# Designing a minibinder for indole-3-glycerol-phosphate synthase

An arginine stands out from a largely hydrophobic site on indole-3-glycerol-phosphate synthase, a tryptophan biosynthesis enzyme, here from Pseudomonadota. A 93-residue minibinder is modelled against this site. All structures and binding outcomes here are computational predictions, not measurements.

Target sequence, possibly a single domain: MLVEVHDGAELDRALRLKTPLVGINNRNLRTFEVTLDTTLGLLPRVPPDRLLVTESGILAPADVRRMREAQVHAFLVGEAFMRAPDPGLALAALFG

Starting binder: DDDDDDNEIGEPMALVVDFPDEPEPFRLGIIATRRKNFLVVTIYIMSLRTGRWVRRDFTIPIKPGQKMTKKKVHVRLLLLVLRILEARRRARQ

Co-folded model of the target and the binder:
């Protein structure tokens, strides 16, 4: 089961479920702001035995580099593909 | 849109995961595209050491009346990642 969280309170509840997957969505549901700082700020609180997946806001290779430098290695990407005629090429362009 | 019940045909979604700490480090790139009666899934497995990759394609049927939301697709892709990781680890034994 995947639990998707948007802030620390949701993360605390999600971590009680002992699931192998934790999704952090960088889109704030109240303000609709999108920032990678959501994942980066919550990262230290995620146990190492969980696969952390970041979602939203990954639009350019610089975004990927920023996440990889922080040791975030799993990405859900939908927005970049909605405009691309070939999703495989878009994936290669974004992630290398 | 984080909870949307998007049933859009043709909308692709992607998941990319690196496993740099595995004995043979690798990357999974998974692309799923919604069709009317199935989800078309392409998996790329790439060695981070050599850059060599393989591609596998398959479909997942969508039954009449079954909703295939973005969240459900994300869950299926992530479960597939875990299954692939486990299979690679078992193959090394």
């Amino acid at each position: 089961m995947l639990v998707e969280v948007h802030d620390g309170a949701e993360l605390d509840r999600a971590l009680r479920l002992k699931t192998p997957l934790v999704g952090i969505n960088n889109r704030n549901l109240r303000t609709f702001e999108v920032t990678l700082d959501t994942t980066l700020g919550l990262l230290p609180r995620v146990p190492p035995d969980r696969l952390l997946v970041t979602e939203s806001g990954i639009l350019a290779p610089a975004d990927v580099r920023r996440m990889r430098e922080a040791q975030v290695h799993a990405f859900l990407v939908g927005e970049a593909f909605m405009r691309a005629p070939d999703p495989g090429l878009a994936l290669a362009a974004l992630f290398g | 849109d984080d909870d949307d019940d998007d049933n859009e045909i043709g909308e692709p979604m992607a998941l990319v995961v690196d496993f740099p700490d595995e004995p043979e480090p690798f990357r999974l790139g998974i692309i799923a595209t919604r069709r009317k009666n199935f989800l078309v899934v392409t998996i790329y497995i790439m060695s981070l050491r050599t850059g060599r990759w393989v591609r596998r394609d398959f479909t997942i049927p969508i039954k009449p009346g079954q909703k295939m939301t973005k969240k459900k697709v994300h869950v299926r892709l992530l479960l597939l990642v875990l299954r692939i990781l486990e299979a690679r680890r078992r193959a090394r034994q």

That arginine, target R68, forms a salt bridge with binder D18. Along the binder's first strand, A14, V16 and D18 make backbone hydrogen bonds to target V77, F75 and H73, respectively. The second strand reaches target P87 and L91, while the binder's helix covers target L2, L21, V53 and L76. Each round edits the best design so far and is compared with it.

## Round 1: L82I

Binder L82, in the helix, rests against target P20 and L21. With isoleucine here, the design ranks about the same, and the edit is not kept. I82 holds on to target L21 but not P20, suggesting some latitude in side-chain shape.

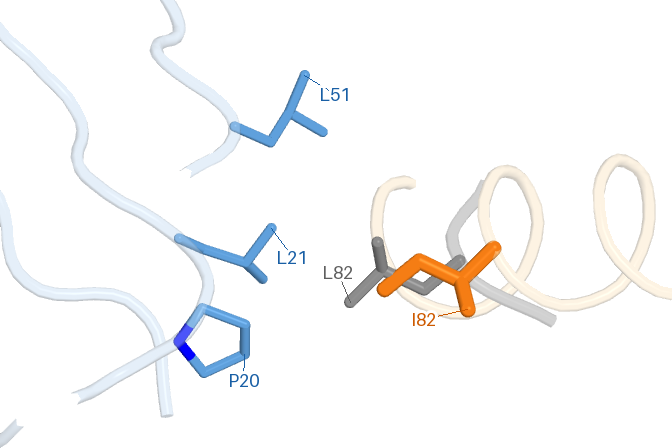
L82I beside target P20, L21 and L51, with the old side chain gray, the new one orange and target residues blue. In every panel, a dashed line is a polar contact in that particular model; the description keeps to bonds found in a majority of the models.

## Round 2: R27E

On the second strand, binder R27 hydrogen-bonds to the backbone of target G96 and lies near the similarly charged target R68. Reversing its charge is computed to be strongly unfavorable. No reliable pose emerges. Glutamate cannot donate that hydrogen bond, which may matter more than relieving charge repulsion.

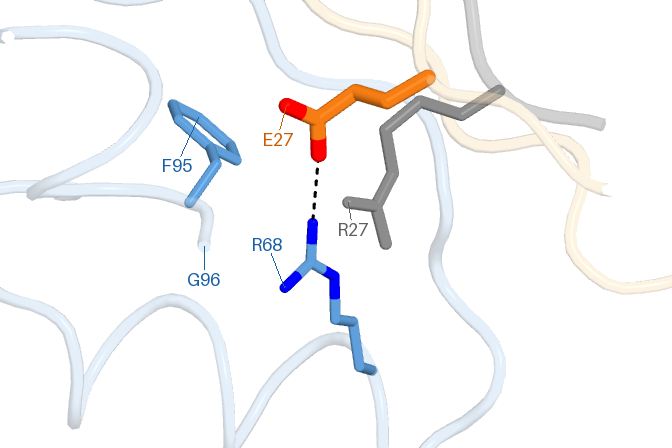
R27E with target R68, F95 and G96.

## Round 3: E11P and M13E

Binder E11 contacts target M82 from a loop, and binder M13, on the first strand, grazes target V77. The edited design ranks better, and both edits are carried forward. P11 has no consistent target contact, and E13 only brushes target V77 and G78, so the contacts do not explain the gain. Proline may stiffen the approach to the strand, but neither edit is tested alone.

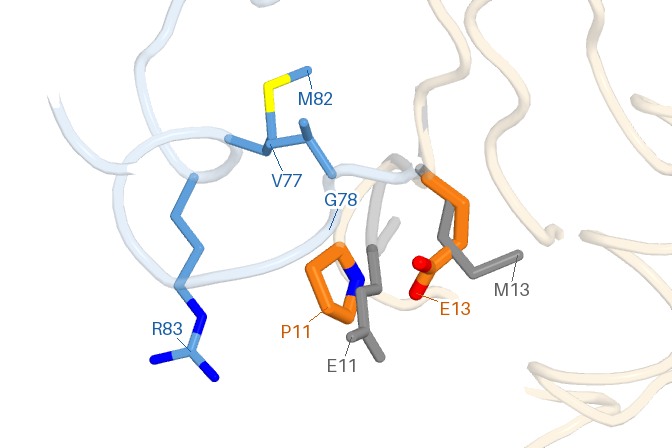
E11P and M13E near target V77, G78, M82 and R83.

## Round 4: L15Y

Tyrosine replaces binder L15, a first-strand residue lying against target L76. The variant is predicted to bind far worse. Y15 keeps that contact and adds target V53, so the cost may come from bringing a polar hydroxyl, or a longer side chain, into hydrophobic surroundings.

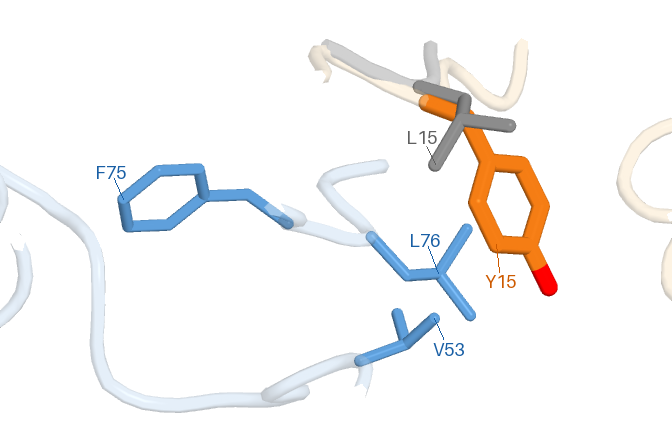
L15Y among target V53, F75 and L76.

## Round 5: L15F

The same binder leucine, next to target L76, becomes phenylalanine. This edit is predicted to be neutral, and leucine stays. F15 spreads across target V53, A74, F75 and L76 to no net advantage. Since a ring is tolerated, the hydroxyl is the likely source of tyrosine's penalty.

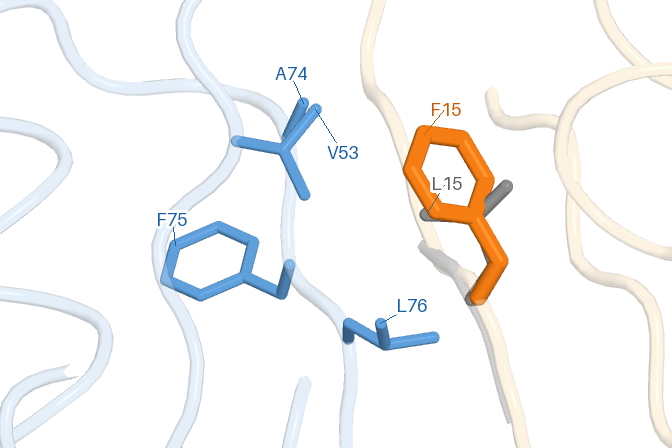
L15F among target V53, A74, F75 and L76.

## Round 6: A14I, L15F and V16L

Three consecutive binder residues grow. A14 pairs with the backbone of target V77, L15 touches target L76, and V16 pairs with target F75 while contacting L91 and F95. The design ranks far worse. It has no dependable placement on the target. Because L15F alone is neutral, crowding at binder positions 14 and 16 is the likelier cause.

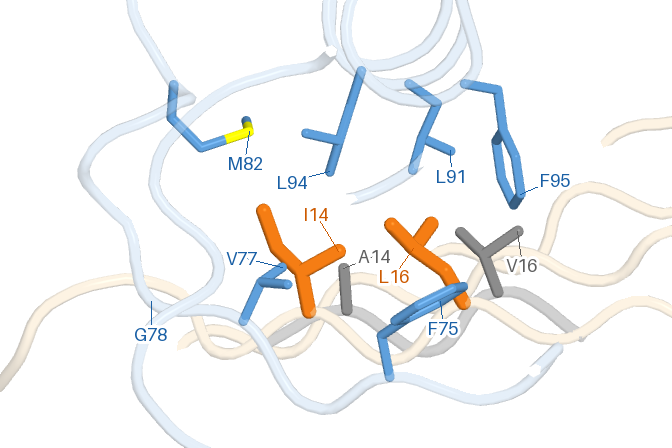
A14I and V16L with target F75, V77, M82, L91 and F95.

## Round 7: P20E and I31D

Acidic residues replace binder P20, which meets target H73 from a loop, and binder I31, which covers target P87 and L91 from the second strand. Together they are predicted to be highly deleterious. The binder shifts, forming salt bridges from E20 to target R68 and from D31 to target R83. D31 also lies near the acidic target E79, and binder V16 loses target L91. The new charge pairs apparently cannot replace the original hydrophobic packing.

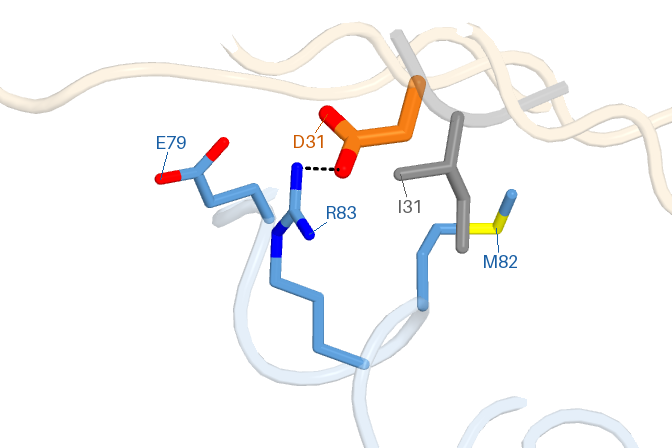
I31D near target E79, M82 and R83, with the old binder laid onto the new pose.

## Round 8: A14M, V16Y and P20Q

Binder A14 and V16 pair with target V77 and F75, and binder P20 leans on target H73. Changing all three is computed to be very unfavorable. The pairing survives, M14 reaches target M82 and L91, and Y16 hydrogen-bonds to target R68, while Q20 only skims target H73. However, binder R27 loses its bond to target G96 and binder I31 leaves target P87. The larger side chains may prop the second strand away.

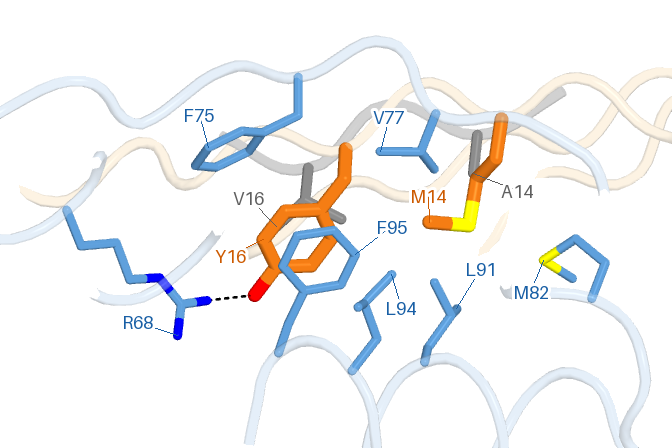
A14M and V16Y with target R68, F75, V77, M82, L91 and F95.

## Round 9: P12F, I31F and K71M

Binder P12, in a loop, touches target P87, and binder I31 touches target P87 and L91. K71, in the binder's helix, scarcely reaches target L2. The triple edit ranks worse. F12 adds target F81, F31 keeps the isoleucine's partners, and M71 meets target L2 and E4, but binder R27 no longer bonds to target G96. The rings may be too bulky, though no edit can be singled out.

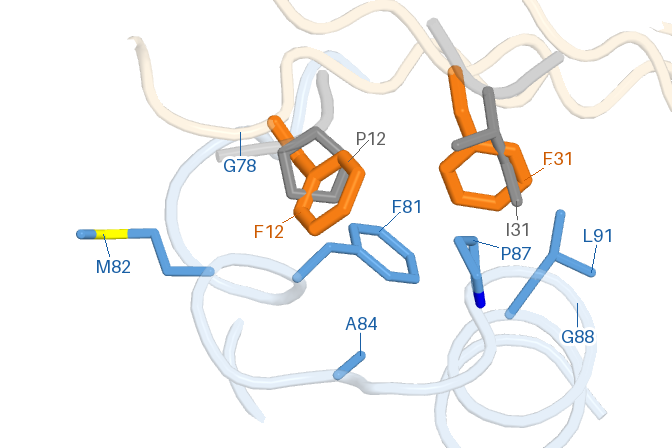
P12F and I31F around target F81, M82, P87 and L91.

## Round 10: A14S, V75I and L82I

Serine replaces binder A14, opposite target V77, and isoleucines replace binder V75 and L82, which contact target L2 and L21 from the helix. Predicted binding is far worse. S14 adds a hydrogen bond to the backbone of target V77 and touches target M82, while both isoleucines retain the earlier contacts. Given the neutral L82I of round 1, a hydroxyl in a nonpolar spot is a plausible cause, although V75I may contribute.

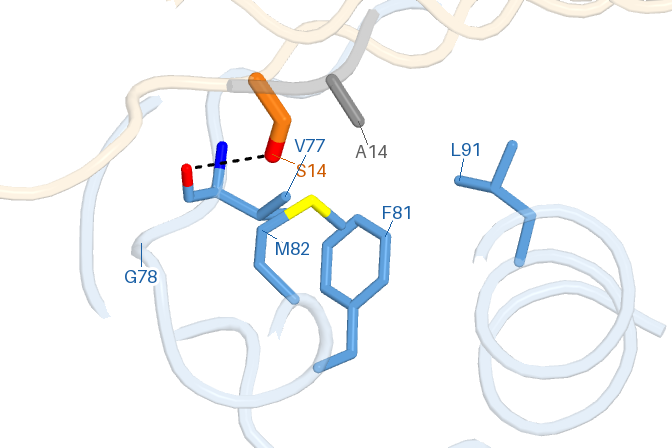
A14S beside target V77, F81, M82 and L91.

## Round 11: V16T and H74D

Binder V16 sits against target L91 and F95, and binder H74, in the helix, against target L76. The pair of edits is predicted to be deleterious. T16 keeps its backbone pairing but loses target L91, and D74 still touches target L76 but lies close to the acidic E55. Poorer hydrophobic packing, charge repulsion or both could be responsible.

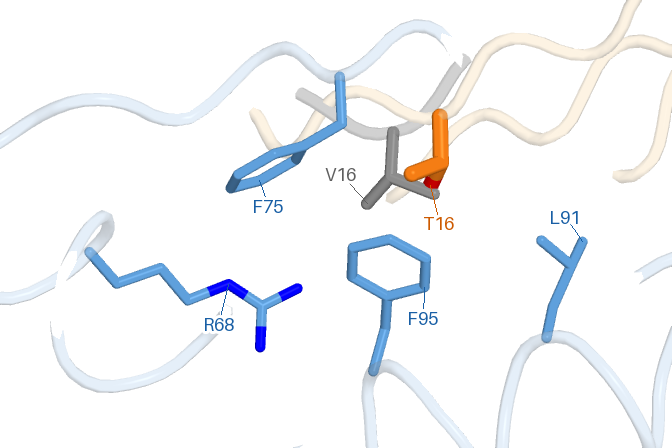
V16T with target R68, F75, L91 and F95.

## Round 12: A14V and V16L

Binder A14 and V16, the backbone partners of target V77 and F75, each become a little larger. The result ranks worse. V14 gains target M82 and L16 gains target L94, yet binder R27 loses its hydrogen bonds to the backbone of target F95 and G96. Even modest growth here seems to disturb the neighboring strand.

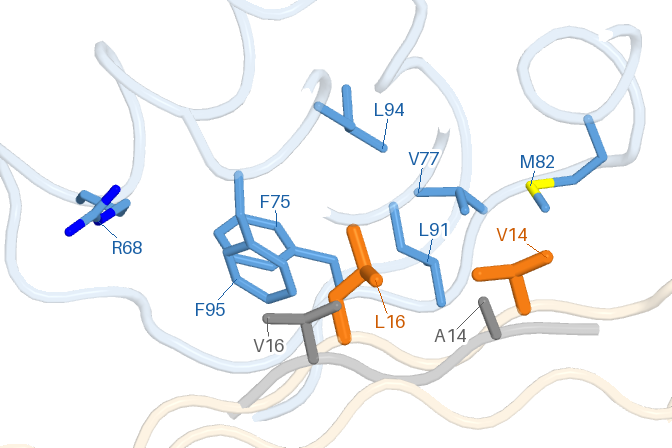
A14V and V16L with target F75, V77, M82, L91, L94 and F95.

## Round 13: A14F and K71M

Phenylalanine replaces binder A14, opposite target V77, and methionine replaces binder K71, in faint contact with target L2. This combination is predicted to bind much worse. F14 contacts target V77, F81, P87 and L91, and M71 meets target E4. The bond from binder R27 to target G96 is again lost, consistent with the ring acting as a wedge, though K71M may share the blame.

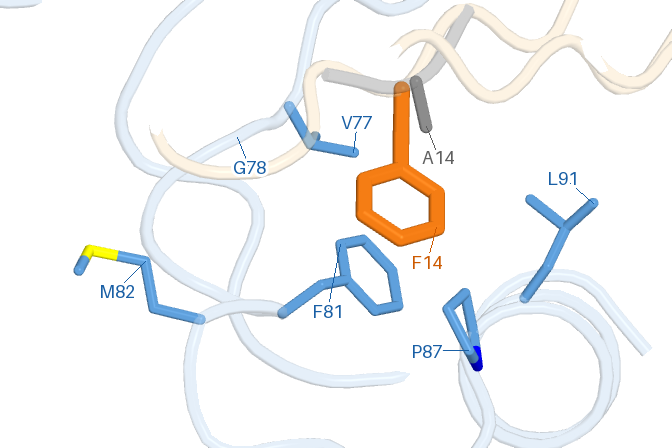
A14F among target V77, F81, P87 and L91.

## Round 14: E13W and V16I

Binder E13 lightly touches target V77 and G78, while binder V16 nestles against target L91 and F95. Editing both is computed to be unfavorable. W13 makes little contact and I16 keeps valine's partners, but binder R27 lets go of target G96. One extra carbon may be too much at position 16, or the tryptophan may carry its own cost.

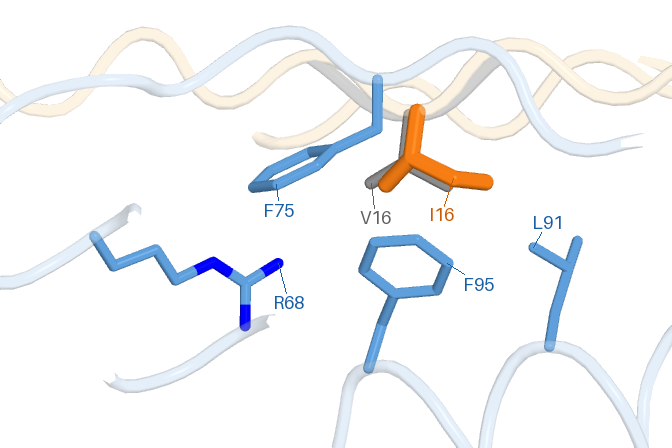
V16I beside target R68, F75, L91 and F95.

## Round 15: L15D

Aspartate takes the place of binder L15, against target L76. The design ranks far worse. Its position on the target becomes uncertain. As with tyrosine, a polar group probably fares badly on this hydrophobic patch, and aspartate is also a poor strand former.

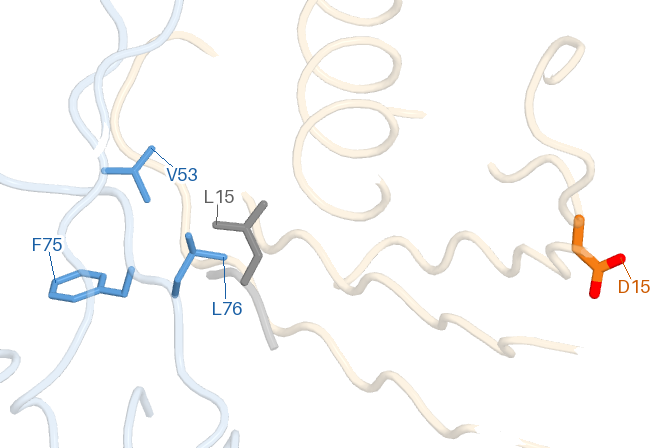
L15D near target V53, F75 and L76, with the variant laid onto the earlier design's pose.

## Round 16: A14Q

Binder A14, paired with target V77, changes to glutamine. The edit is predicted to be strongly deleterious. Q14 keeps the pairing and lies against target V77, but the bond from binder R27 to target G96 disappears. This isolates position 14 as sensitive, probably because its small nonpolar space suits neither added bulk nor polarity.

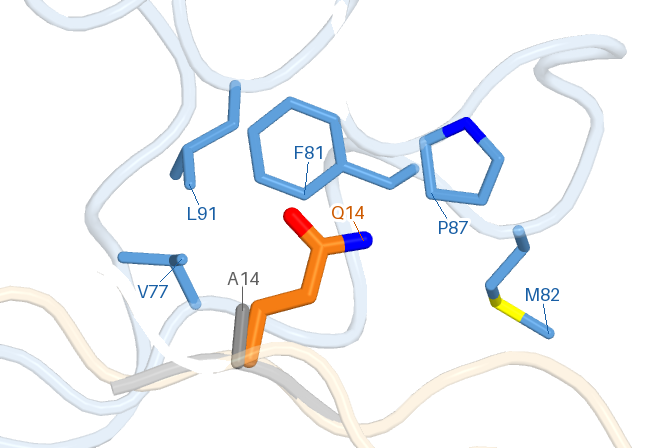
A14Q with target V77, F81, M82, P87 and L91.

## Round 17: K70I

Binder K70, in the helix, makes only glancing contact with target E55. With isoleucine the design is predicted to bind better, and it becomes the best design so far. I70 has no lasting target contact, but the helix's packing changes. Binder V75, L78 and L79 gain target M1, L51 and L21, respectively, while binder L78 loses target L2 and binder L82 loses target L21. The benefit may therefore be indirect, through how the helix sits.

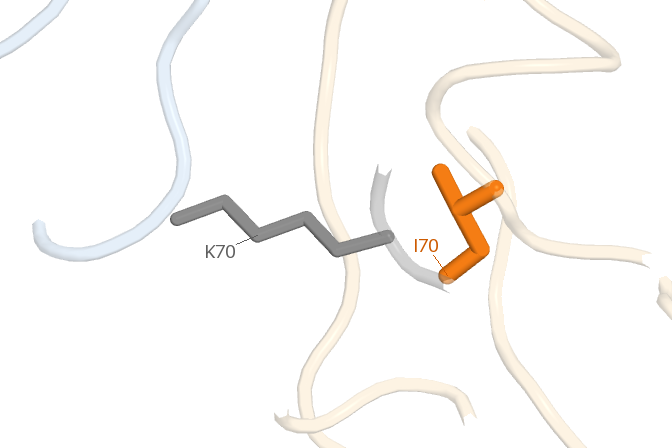
K70I with the old binder laid onto the new pose and no target residue near enough to draw.

## Round 18: G29S, L39F and H74L

Binder G29 and L39, on the second and third strands, have no regular target contact, while binder H74 rests on target L76. The three edits are predicted to be beneficial, and all are kept. S29 just reaches target L91, F39 makes no stable contact, and L74 only grazes target L76. Binder K71 now also meets target L76, and binder L78 loses target L51. These contacts hardly explain the gain, which might reflect a steadier binder fold and cannot be assigned to one edit.

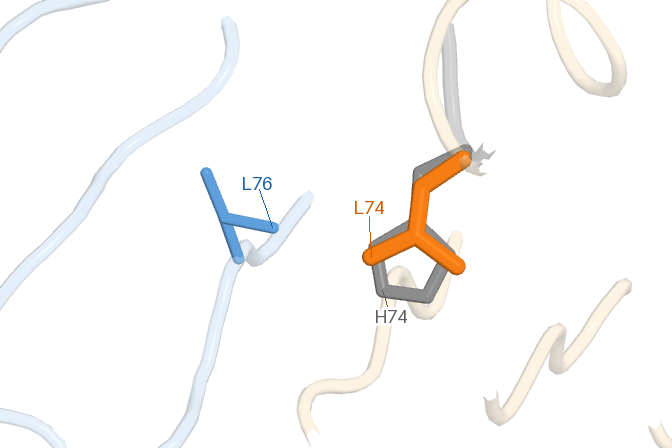
H74L beside target L76.

## The design with E11P, M13E, G29S, L39F, K70I and H74L

The round 18 design is the best overall. It ranks far better than the start, and its interface is predicted with confidence.

Final binder: DDDDDDNEIGPPEALVVDFPDEPEPFRLSIIATRRKNFFVVTIYIMSLRTGRWVRRDFTIPIKPGQKMTIKKVLVRLLLLVLRILEARRRARQ

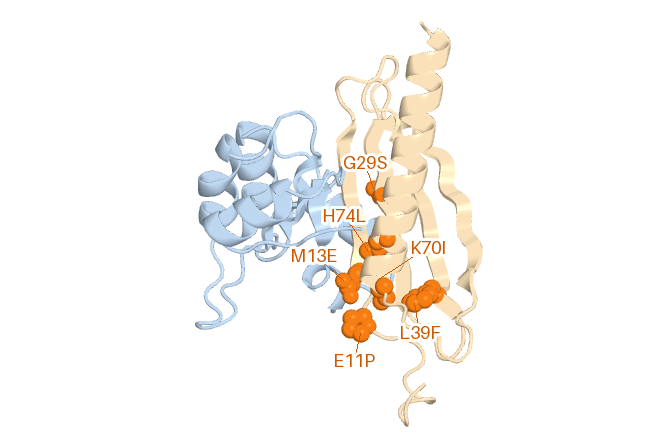
The whole final complex, with the target pale blue, the binder pale orange and side chains that differ from the start as orange spheres.

## What this target wants from a binder

The predictions favor a strand whose positions 14, 16 and 18 pair with the backbone of target V77, F75 and H73. Binder position 14 does best as alanine, tucked against target F81 and L91. Valine is preferred at 16, against target L91 and F95, although its alternatives are only tried alongside other edits. Position 15 calls for a nonpolar side chain, leucine or phenylalanine, over target L76.

Around that strand, the favored designs keep the salt bridge from binder D18 to target R68 and the hydrogen bond from binder R27 to target G96. They also keep binder P12 and I31 on target P87, and binder P20 on target H73. In the final helix, the aliphatic V75, L78, L79 and L82 cover target M1, L2, P20, L21 and L51, while binder K71 forms salt bridges with target E4 and E55.

The predictions argue against bulk or polarity at binder positions 14 and 16, polar groups at 15, and an acid at 27. Acids at 31 and 74 are also suspect. Added contacts often accompany a worse ranking, whereas the predicted gains come from edits at the margins of the interface or outside it, which leave the central strand pairing intact.